The surface covered by the antibody Fv in this example belonged to a bacterial DUF433 domain-containing protein. It combined helical segments rich in aspartate and glutamate with loops carrying proline, phenylalanine and other nonpolar side chains.

Target sequence: MRSAVVKIDPDILGGTPCFADTRVPVKTLFDYLEGGDNLDTFLDEFPSVKREQAVALLEESRQALLAA

Starting design: VH: QVQLVQSGSEVKKPGASVTVSCKASGYTFTDLNIHWVRQAPGQGLEWIGWIRPNDGRTNYGQKFEDRVSMTRETSISTAYMELRSLRSDDTAVYYCLTTDPGYRRTFVYWGQGTLVTVSS VL: DIQMTQSPSTLSASVGDRVTITCRASQTIDINLAWYQQKPGKAPNILIYKASNLYNGVPARFSGGGSGTEFTLTISGLQPDDFATYYCQQGMVRTPTFGQGTKVEIK

Folding the sequences together gives this model.
Amino acid sequence: MRSAVVKIDPDILGGTPCFADTRVPVKTLFDYLEGGDNLDTFLDEFPSVKREQAVALLEESRQALLAA
Amino acid sequence: QVQLVQSGSEVKKPGASVTVSCKASGYTFTDLNIHWVRQAPGQGLEWIGWIRPNDGRTNYGQKFEDRVSMTRETSISTAYMELRSLRSDDTAVYYCLTTDPGYRRTFVYWGQGTLVTVSS
Amino acid sequence: DIQMTQSPSTLSASVGDRVTITCRASQTIDINLAWYQQKPGKAPNILIYKASNLYNGVPARFSGGGSGTEFTLTISGLQPDDFATYYCQQGMVRTPTFGQGTKVEIK
Repeated sequence: MRSAVVKIDPDILGGTPCFADTRVPVKTLFDYLEGGDNLDTFLDEFPSVKREQAVALLEESRQALLAA
Repeated sequence: QVQLVQSGSEVKKPGASVTVSCKASGYTFTDLNIHWVRQAPGQGLEWIGWIRPNDGRTNYGQKFEDRVSMTRETSISTAYMELRSLRSDDTAVYYCLTTDPGYRRTFVYWGQGTLVTVSS
Repeated sequence: DIQMTQSPSTLSASVGDRVTITCRASQTIDINLAWYQQKPGKAPNILIYKASNLYNGVPARFSGGGSGTEFTLTISGLQPDDFATYYCQQGMVRTPTFGQGTKVEIK
């Protein structure tokens, strides 16, 4: 299943999975949450990422886990 | 290449204001916040604040809230930091800097620095 | 704010030496620590992120360690290019703070 919010482009950070239309790796959201930051703090610090993209990534991850 | 190029050094008298510019290139200007730090001669580094380039929202260090204003002009990928009511202990090299988007609060790209000297 | 304290303030060493710089945080920062190298008249350069990870292009003689409140930067086999001032920086909270610096000087 292809993600609507994740883009892999070899010309963007060497193919690192990023939020679509940004150069922000999706892993960075998880790094912030794991480090104790909330979603609002992540969005403040990565202005090109929209809230709906971050929420959609979390929902896709939840769905993938539940489908396994 | 990510590059941050700052305006030239300045000499100011106490009570004046200074504005330092920081022109960004090599990345999408609206992807990352621009941070400012300063370094007094022979001293360590002190964080001043950041500006969000897409909407202009700012987050200032408590020490600077009453005297600093950060702005940007997205059409020329340039950030500005104004420090008002200058005192002699504001003499420092001022740096603009940004993070790398793959790292949490790690300052990878730094401007060359702008020396601001405040003397009577 | 989280206060970062480095030791020593100045360190004299010779080429080939192994040197260790310590950084202590006033509260836990887990592994949210970076190390920077600064040479006179230049901006700092990143060396280490997340306490122990070498930034791309940094020589393998640099290593970082620690977690929580105590951290180290080690240079194994000091080279002439390594005589500089080193800073630690916490990224645990939204207001980043730096150590006061450690100057590594030629003996």

All structures were computer models, and every effect on binding was predicted from them rather than measured. Residues are numbered sequentially along each chain, not by an antibody convention, and binder residues are marked VH or VL.

In the starting design, CDR-H1 and CDR-H2 lay along the target stretch from Leu43 to Ser48, while CDR-H3 reached from target Arg23 across to Asp37 and Glu45. VL Arg94, in CDR-L3, paired with target Asp44 and Glu45. Each step was compared with the template, meaning the best design up to that point.

The first step, VH R104S in CDR-H3, gave a predicted gain. The arginine had packed against target Tyr32 and Gly35, hydrogen-bonded to the Gly35 backbone and formed a salt bridge with Asp37. Serine instead hydrogen-bonded to target Tyr32 and Glu45 and lay against Glu45 and Phe46. A small residue may have let the loop settle better, even at the cost of a salt bridge. This variant became the template.

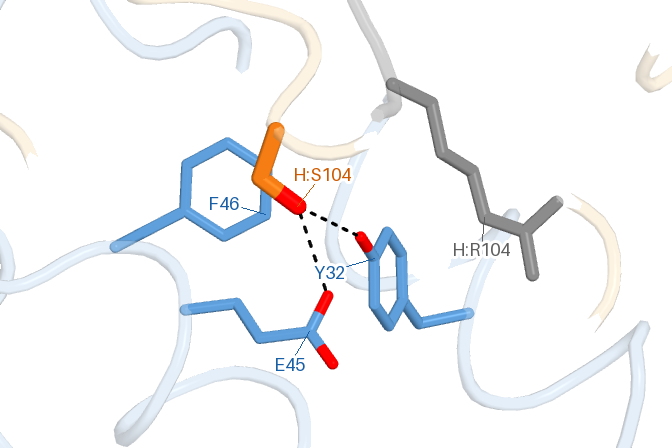
VH R104S is shown by target Tyr32, Glu45 and Phe46, with the old binder laid onto the new pose, the old side chain gray, the new one orange and target residues blue. Only one of the repeated predictions is pictured each time, with dashes for its possible hydrogen bonds; a bond that most other predictions lack is treated as absent in the text.

Step 2 combined VH R52Y, P101L and Y103A, and predicted affinity fell sharply. The model could not place the variant reliably. In the template, VH Arg52 had hydrogen-bonded to the backbone of target Leu43 and Asp44, VH Pro101 had rested on target Arg23, and VH Tyr103 had grazed target Phe46. Tyrosine cannot reproduce arginine's array of hydrogen-bond donors, but any of the substitutions could have contributed.

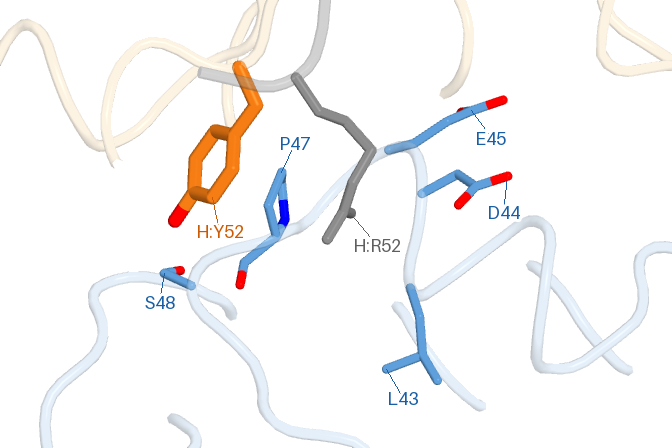
VH R52Y is shown near target Leu43, Asp44, Glu45, Pro47 and Ser48.

In step 3, VH D31H and D100E together with VL M92R were computed to be favorable. Position 31 of VH lay against target Ser48 before and after, and neither acid at VH 100 held a steady contact. The clearest change was at VL 92, where methionine had only brushed target Gly35 and Asp37. Arginine hydrogen-bonded to the Gly35 backbone and paired with Asp37, although VL Arg94 lost its salt bridge to target Glu45. Added positive charge plausibly suited this acidic patch, but its share was not isolated. All three substitutions were carried forward.

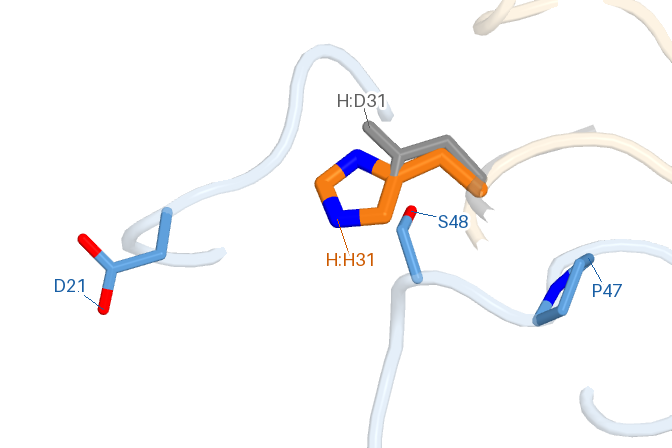
VH D31H is shown beside target Asp21, Pro47 and Ser48.

Step 4, VH S104G, left predicted affinity essentially unchanged. Glycine gave up the serine's contacts with target Tyr32, Glu45 and Phe46. Elsewhere, VL Arg94 regained its salt bridge to target Glu45, while VL Arg92 lost its own to Asp37. The earlier gain therefore probably owed more to removing arginine than to the serine hydroxyl. The template kept serine.

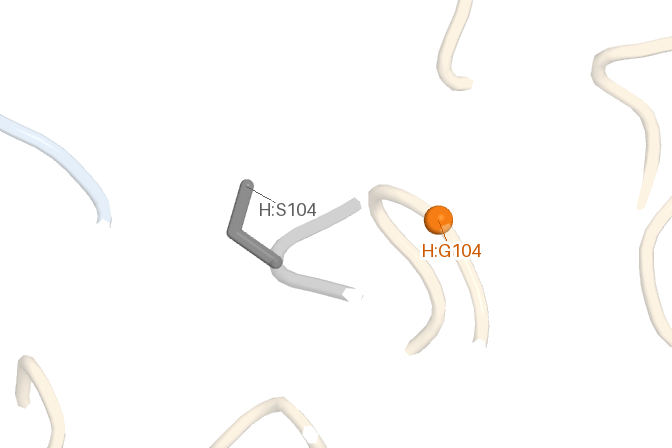
VH S104G is shown with the old binder laid onto the new pose and no target residue close enough to draw.

The predicted effect of step 5, VH N33Q, was strongly negative. The CDR-H1 asparagine had hydrogen-bonded to the backbone of target Asp44 and packed against Pro47, whereas the glutamine variant had no dependable binding mode. Glutamine carries the same amide one methylene farther out, so this site appeared to require an exact reach as well as suitable chemistry.

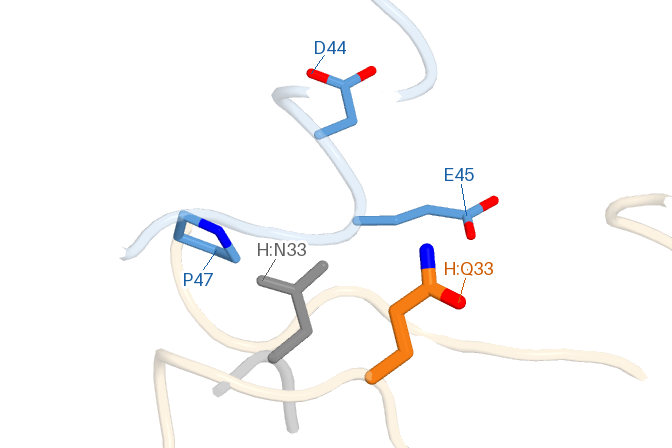
VH N33Q is shown near target Asp44, Glu45 and Pro47.

Step 6 brought together VH N33M, VH R105D and VL R92K, for a large predicted loss. No convincing complex emerged. Methionine could not replace the hydrogen bond of VH Asn33, and aspartate put negative charge where VH Arg105 had paired with target Asp37 and Glu45. Either change was a plausible cause. Lysine preserved the charge that VL Arg92 had offered target Asp37, but its effect could not be separated.

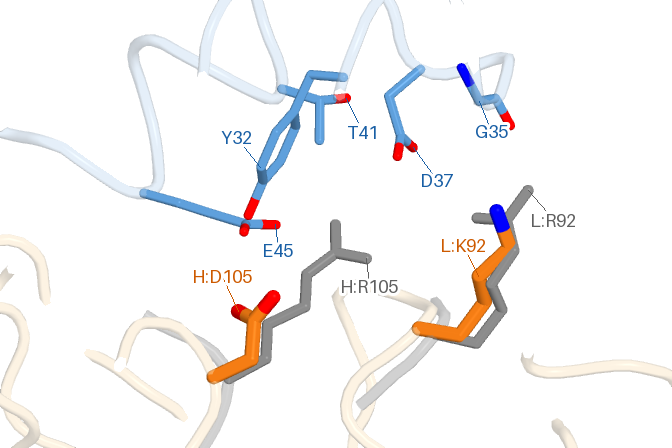
VH R105D and VL R92K are shown near target Tyr32, Gly35, Asp37 and Glu45, with the variant laid onto the earlier design's pose.

With VH N33D and N54K, the variant of step 7 was much less likely to bind, by the model. Its position on the target was uncertain. VH Asn54 had made only glancing contact with target Pro47, so position 33 was the likelier cause. Aspartate matches asparagine in size, but cannot donate a hydrogen bond to a backbone carbonyl, and it would bring negative charge close to target Asp44 and Glu45.

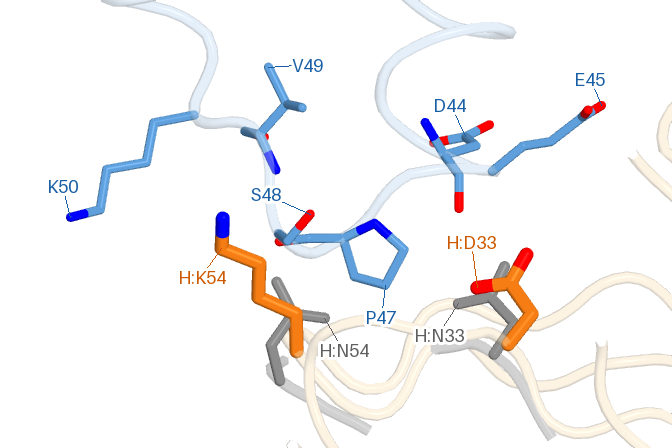
VH N33D and N54K are shown near target Asp44, Glu45, Pro47 and Ser48, with the variant laid onto the earlier design's pose.

Step 8, VH N33V, S104E and R105M, was computed to be highly unfavorable. Again the model found no trustworthy pose. Valine removed the amide at VH 33, glutamate put an acid where serine had bonded to target Glu45, and methionine removed the charge that had paired with target Asp37 and Glu45. Each seemed poorly matched to this acidic surface, though none was tested alone.

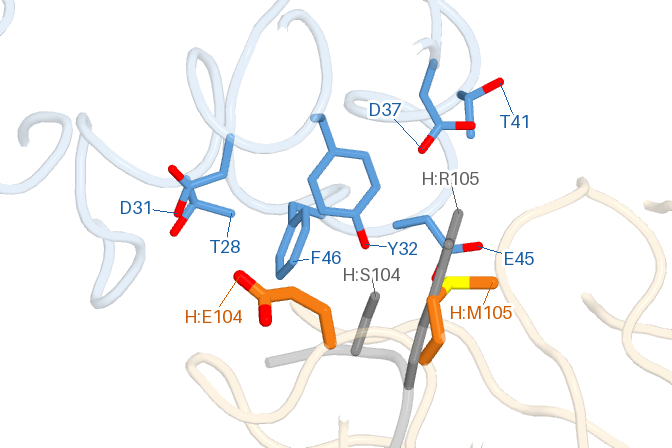
VH S104E and R105M are shown near target Tyr32, Asp37, Glu45 and Phe46.

Predicted affinity rose in step 9, with VH L32Q and V108D. Both leucine and glutamine at VH 32 only skimmed target Pro47, and position 108 made no lasting contact, so direct interactions did not explain the result. Nearby, VH Glu100 now packed against target Arg23 and formed a salt bridge with it, and VH Pro101 gained contact with target Val24. VH Ser104 lost its hydrogen bonds. The pair may have acted indirectly by repositioning CDR-H3, and both entered the template.

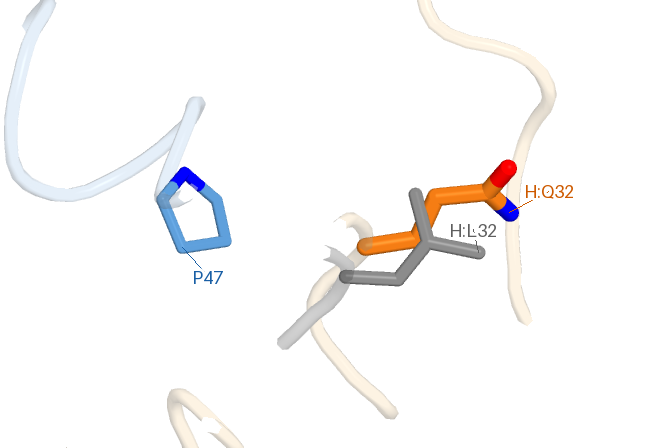
VH L32Q is shown beside target Pro47.

Step 10 introduced VH R52H and P53D in CDR-H2, and the predicted effect was severely negative. The variant could not be placed with confidence. Histidine was probably too short to reach the backbone of target Leu43 and Asp44 as arginine had. VH Pro53 had scarcely met target Pro47, but its replacement could also have altered the loop and added an acid near an acidic surface.

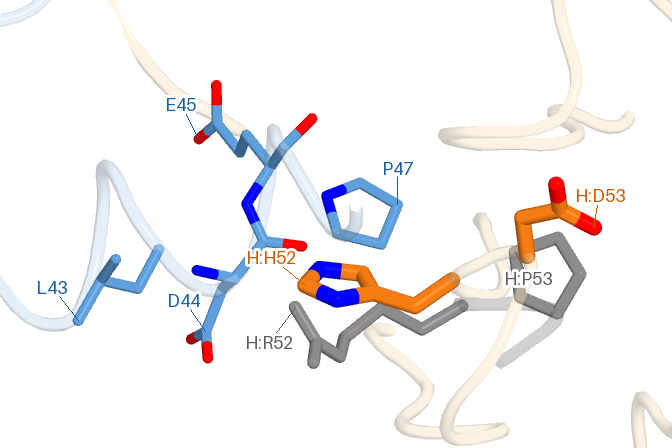
VH R52H and P53D are shown near target Leu43, Asp44, Glu45 and Pro47, with the variant laid onto the earlier design's pose.

A large predicted loss followed VH P53L, VH S104G and VL R92S in step 11. None of the new residues held a steady contact. The light touch of VH 53 on target Pro47 disappeared, as did the packing of VH 104 on target Phe46 and the hydrogen bond from VL 92 to target Gly35. VH Arg52 also exchanged its bond to the target Asp44 backbone for a salt bridge. Since S104G had been neutral in an earlier template, the other substitutions were the stronger suspects.

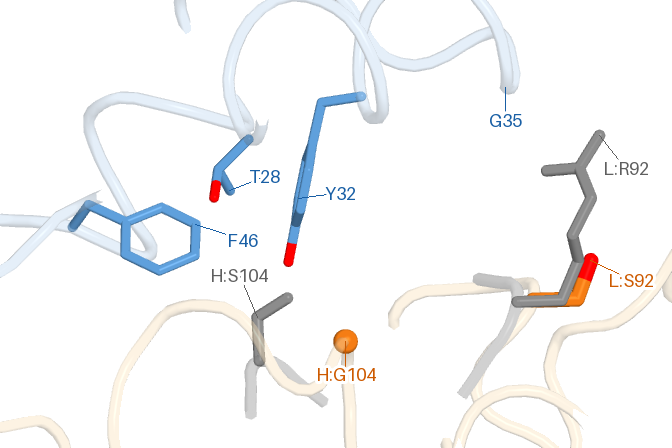
VH S104G and VL R92S are shown near target Thr28, Tyr32, Gly35 and Phe46.

Step 12, VH T30I, N54I and G102I, produced no clear predicted change. The isoleucines at VH 30 and 54 met target Pro47 much as their predecessors had. VH Ile102 packed against target Leu13 and Pro25, where glycine had made little contact, while VH Arg52 lost its packing on target Pro47. These positions evidently accepted nonpolar bulk without a net benefit, and the template was retained.

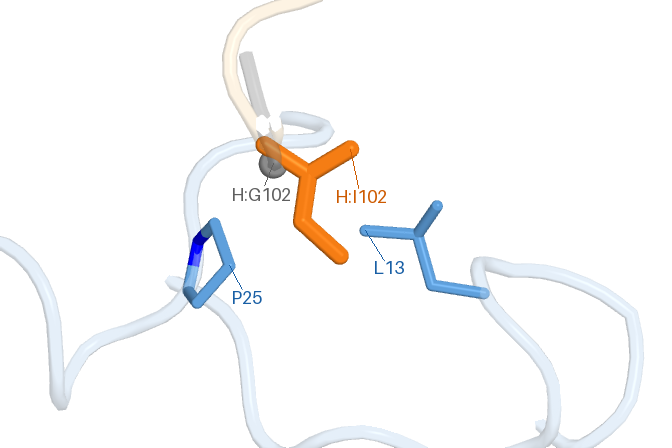
VH G102I is shown beside target Leu13 and Pro25.

In step 13, VH R52S, VH P101Y and VL R92D sent predicted affinity far down. Serine lost the hydrogen bonds to the backbone of target Leu43 and Asp44. Tyrosine kept none of the proline's packing on target Arg23, Val24 and Phe46. Aspartate at VL 92 gave up the bond to target Gly35 and sat near the like-charged Asp37. With several parts of the interface disturbed, no single cause could be assigned.

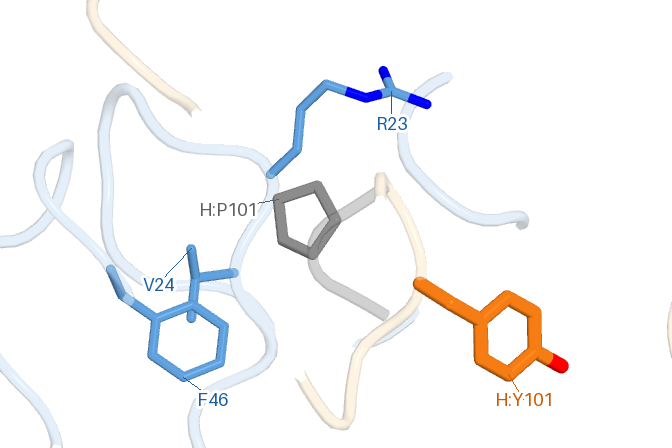
VH P101Y is shown near target Arg23, Val24 and Phe46.

Step 14 made VH R52V alone, and it was computed to be unfavorable. Valine only grazed target Asp44 and Pro47 and could not supply arginine's hydrogen bonds to the target backbone. VH Asn54 also slipped off target Pro47. This isolated the value of VH Arg52, while the smaller loss suggested that the other substitutions, or the particular replacement, had added to the damage in steps 2, 10 and 13.

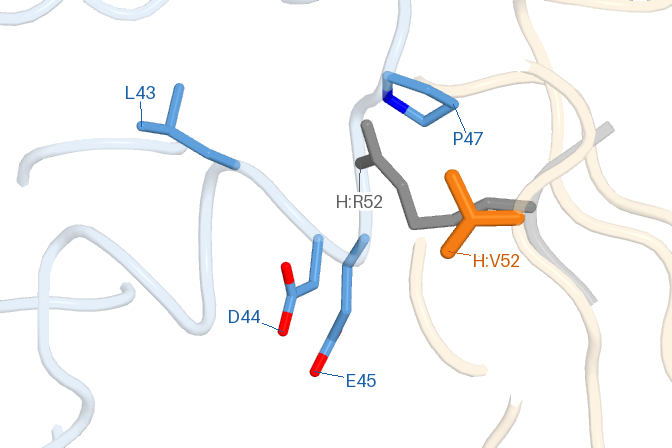
VH R52V is shown near target Leu43, Asp44, Glu45 and Pro47.

The predicted effect of VH D55S and R57K, in step 15, was neutral. Position 55 had no stable contact in either form. Lysine preserved the salt bridge from VH 57 to target Asp44 and also packed against that residue, while VH Asn54 gained a hydrogen bond to the target Pro47 backbone. Either basic side chain apparently served here, and the template stayed as it was.

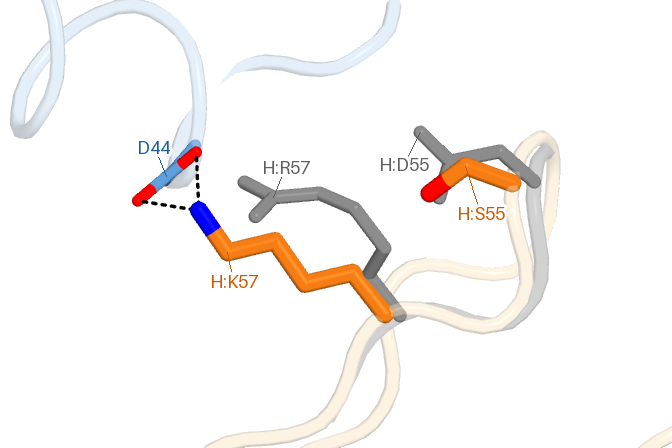
VH R57K and D55S are shown with target Asp44.

Step 16 combined VH H31K, VH P101A and VL T95S, giving a steep predicted loss. Lysine stayed on target Ser48 and added a hydrogen bond to the Asp21 backbone, and VL 95 remained without steady contact. Alanine, however, only brushed target Leu13 and Arg23, abandoning the proline's fit against Arg23, Val24 and Phe46. VH Ser104 also left target Phe46, and VH Arg52 traded its bond to the target Asp44 backbone for a salt bridge. The new contacts evidently did not compensate.

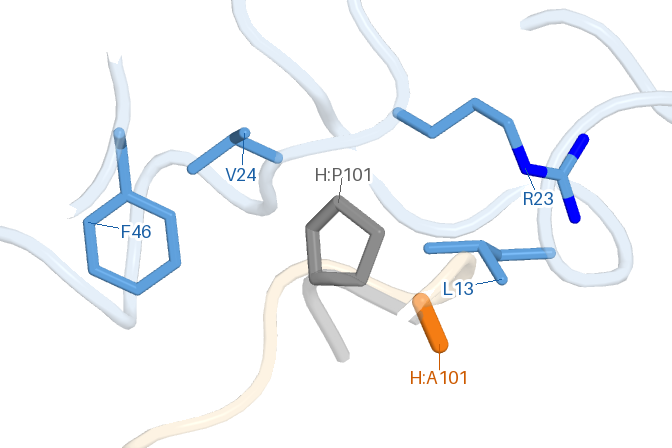
VH P101A is shown near target Leu13, Arg23, Val24 and Phe46.

By the model, VH H31K, VH R57Y and VL R92N made the variant of step 17 far less likely to bind. No reliable pose was obtained. Tyrosine removed the charge that had paired with target Asp44, and asparagine shortened the side chain that had reached target Gly35. Losing basic residues beside an acidic surface was a reasonable explanation, although lysine in place of the histidine on target Ser48 could also have mattered.

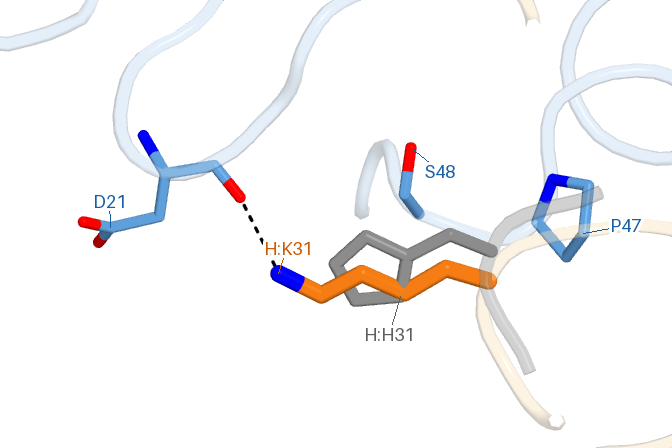
VH H31K is shown near target Asp21, Pro47 and Ser48.

Step 18 paired VH H31K with P101Y, and the predicted effect was strongly negative. Lysine still rested on target Ser48. Tyrosine packed against target Leu13 and Arg23 but lost Val24 and Phe46, and VH Arg52 again lost its bond to the target Asp44 backbone. Proline's compact, rigid ring may have both filled this site and shaped CDR-H3. Yet neither substitution was tested alone, and every variant with VH Lys31 had also fared badly.

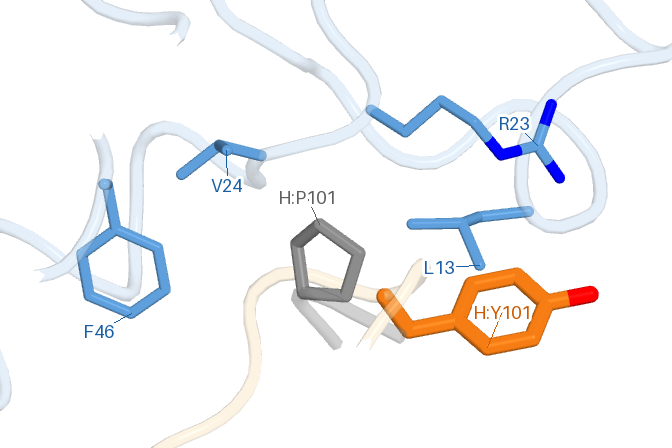
VH P101Y is shown near target Leu13, Arg23, Val24 and Phe46.

The best design overall was the template from step 9, carrying VH D31H, L32Q, D100E, R104S and V108D with VL M92R. Its interface was modelled with confidence, and its predicted affinity was far above that of the starting design.

Final design: VH: QVQLVQSGSEVKKPGASVTVSCKASGYTFTHQNIHWVRQAPGQGLEWIGWIRPNDGRTNYGQKFEDRVSMTRETSISTAYMELRSLRSDDTAVYYCLTTEPGYSRTFDYWGQGTLVTVSS VL: DIQMTQSPSTLSASVGDRVTITCRASQTIDINLAWYQQKPGKAPNILIYKASNLYNGVPARFSGGGSGTEFTLTISGLQPDDFATYYCQQGRVRTPTFGQGTKVEIK

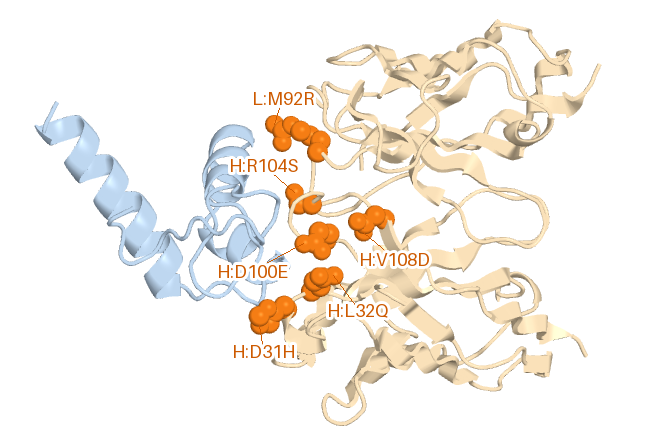
The whole final complex is shown with the target pale blue, the binder pale orange and side chains that differ from the start as orange spheres.

The predictions favored a binder that offered well-placed hydrogen-bond donors to the target backbone at Leu43 and Asp44. Asparagine at VH 33 and arginine at VH 52 had the firmest support, since a single substitution at either was computed to be harmful. Around them, the preferred design met target Asp37, Asp44 and Glu45 with basic residues: arginine at VH 105 and VL 94, and arginine or lysine at VH 57. VL Arg92 reached the backbone of target Gly35, and VH Trp50 packed against target Asp44.

Toward target Arg23, Val24 and Phe46, the predictions favored proline at VH 101, a small residue at VH 104 and glutamate at VH 100 to pair with Arg23. They disfavored lengthening VH Asn33 and shortening VH Arg52. On the weaker evidence of combined substitutions, they also argued against replacing VH Pro53 or Pro101, putting lysine at VH 31, and removing positive charge or adding acids opposite the target's carboxylates.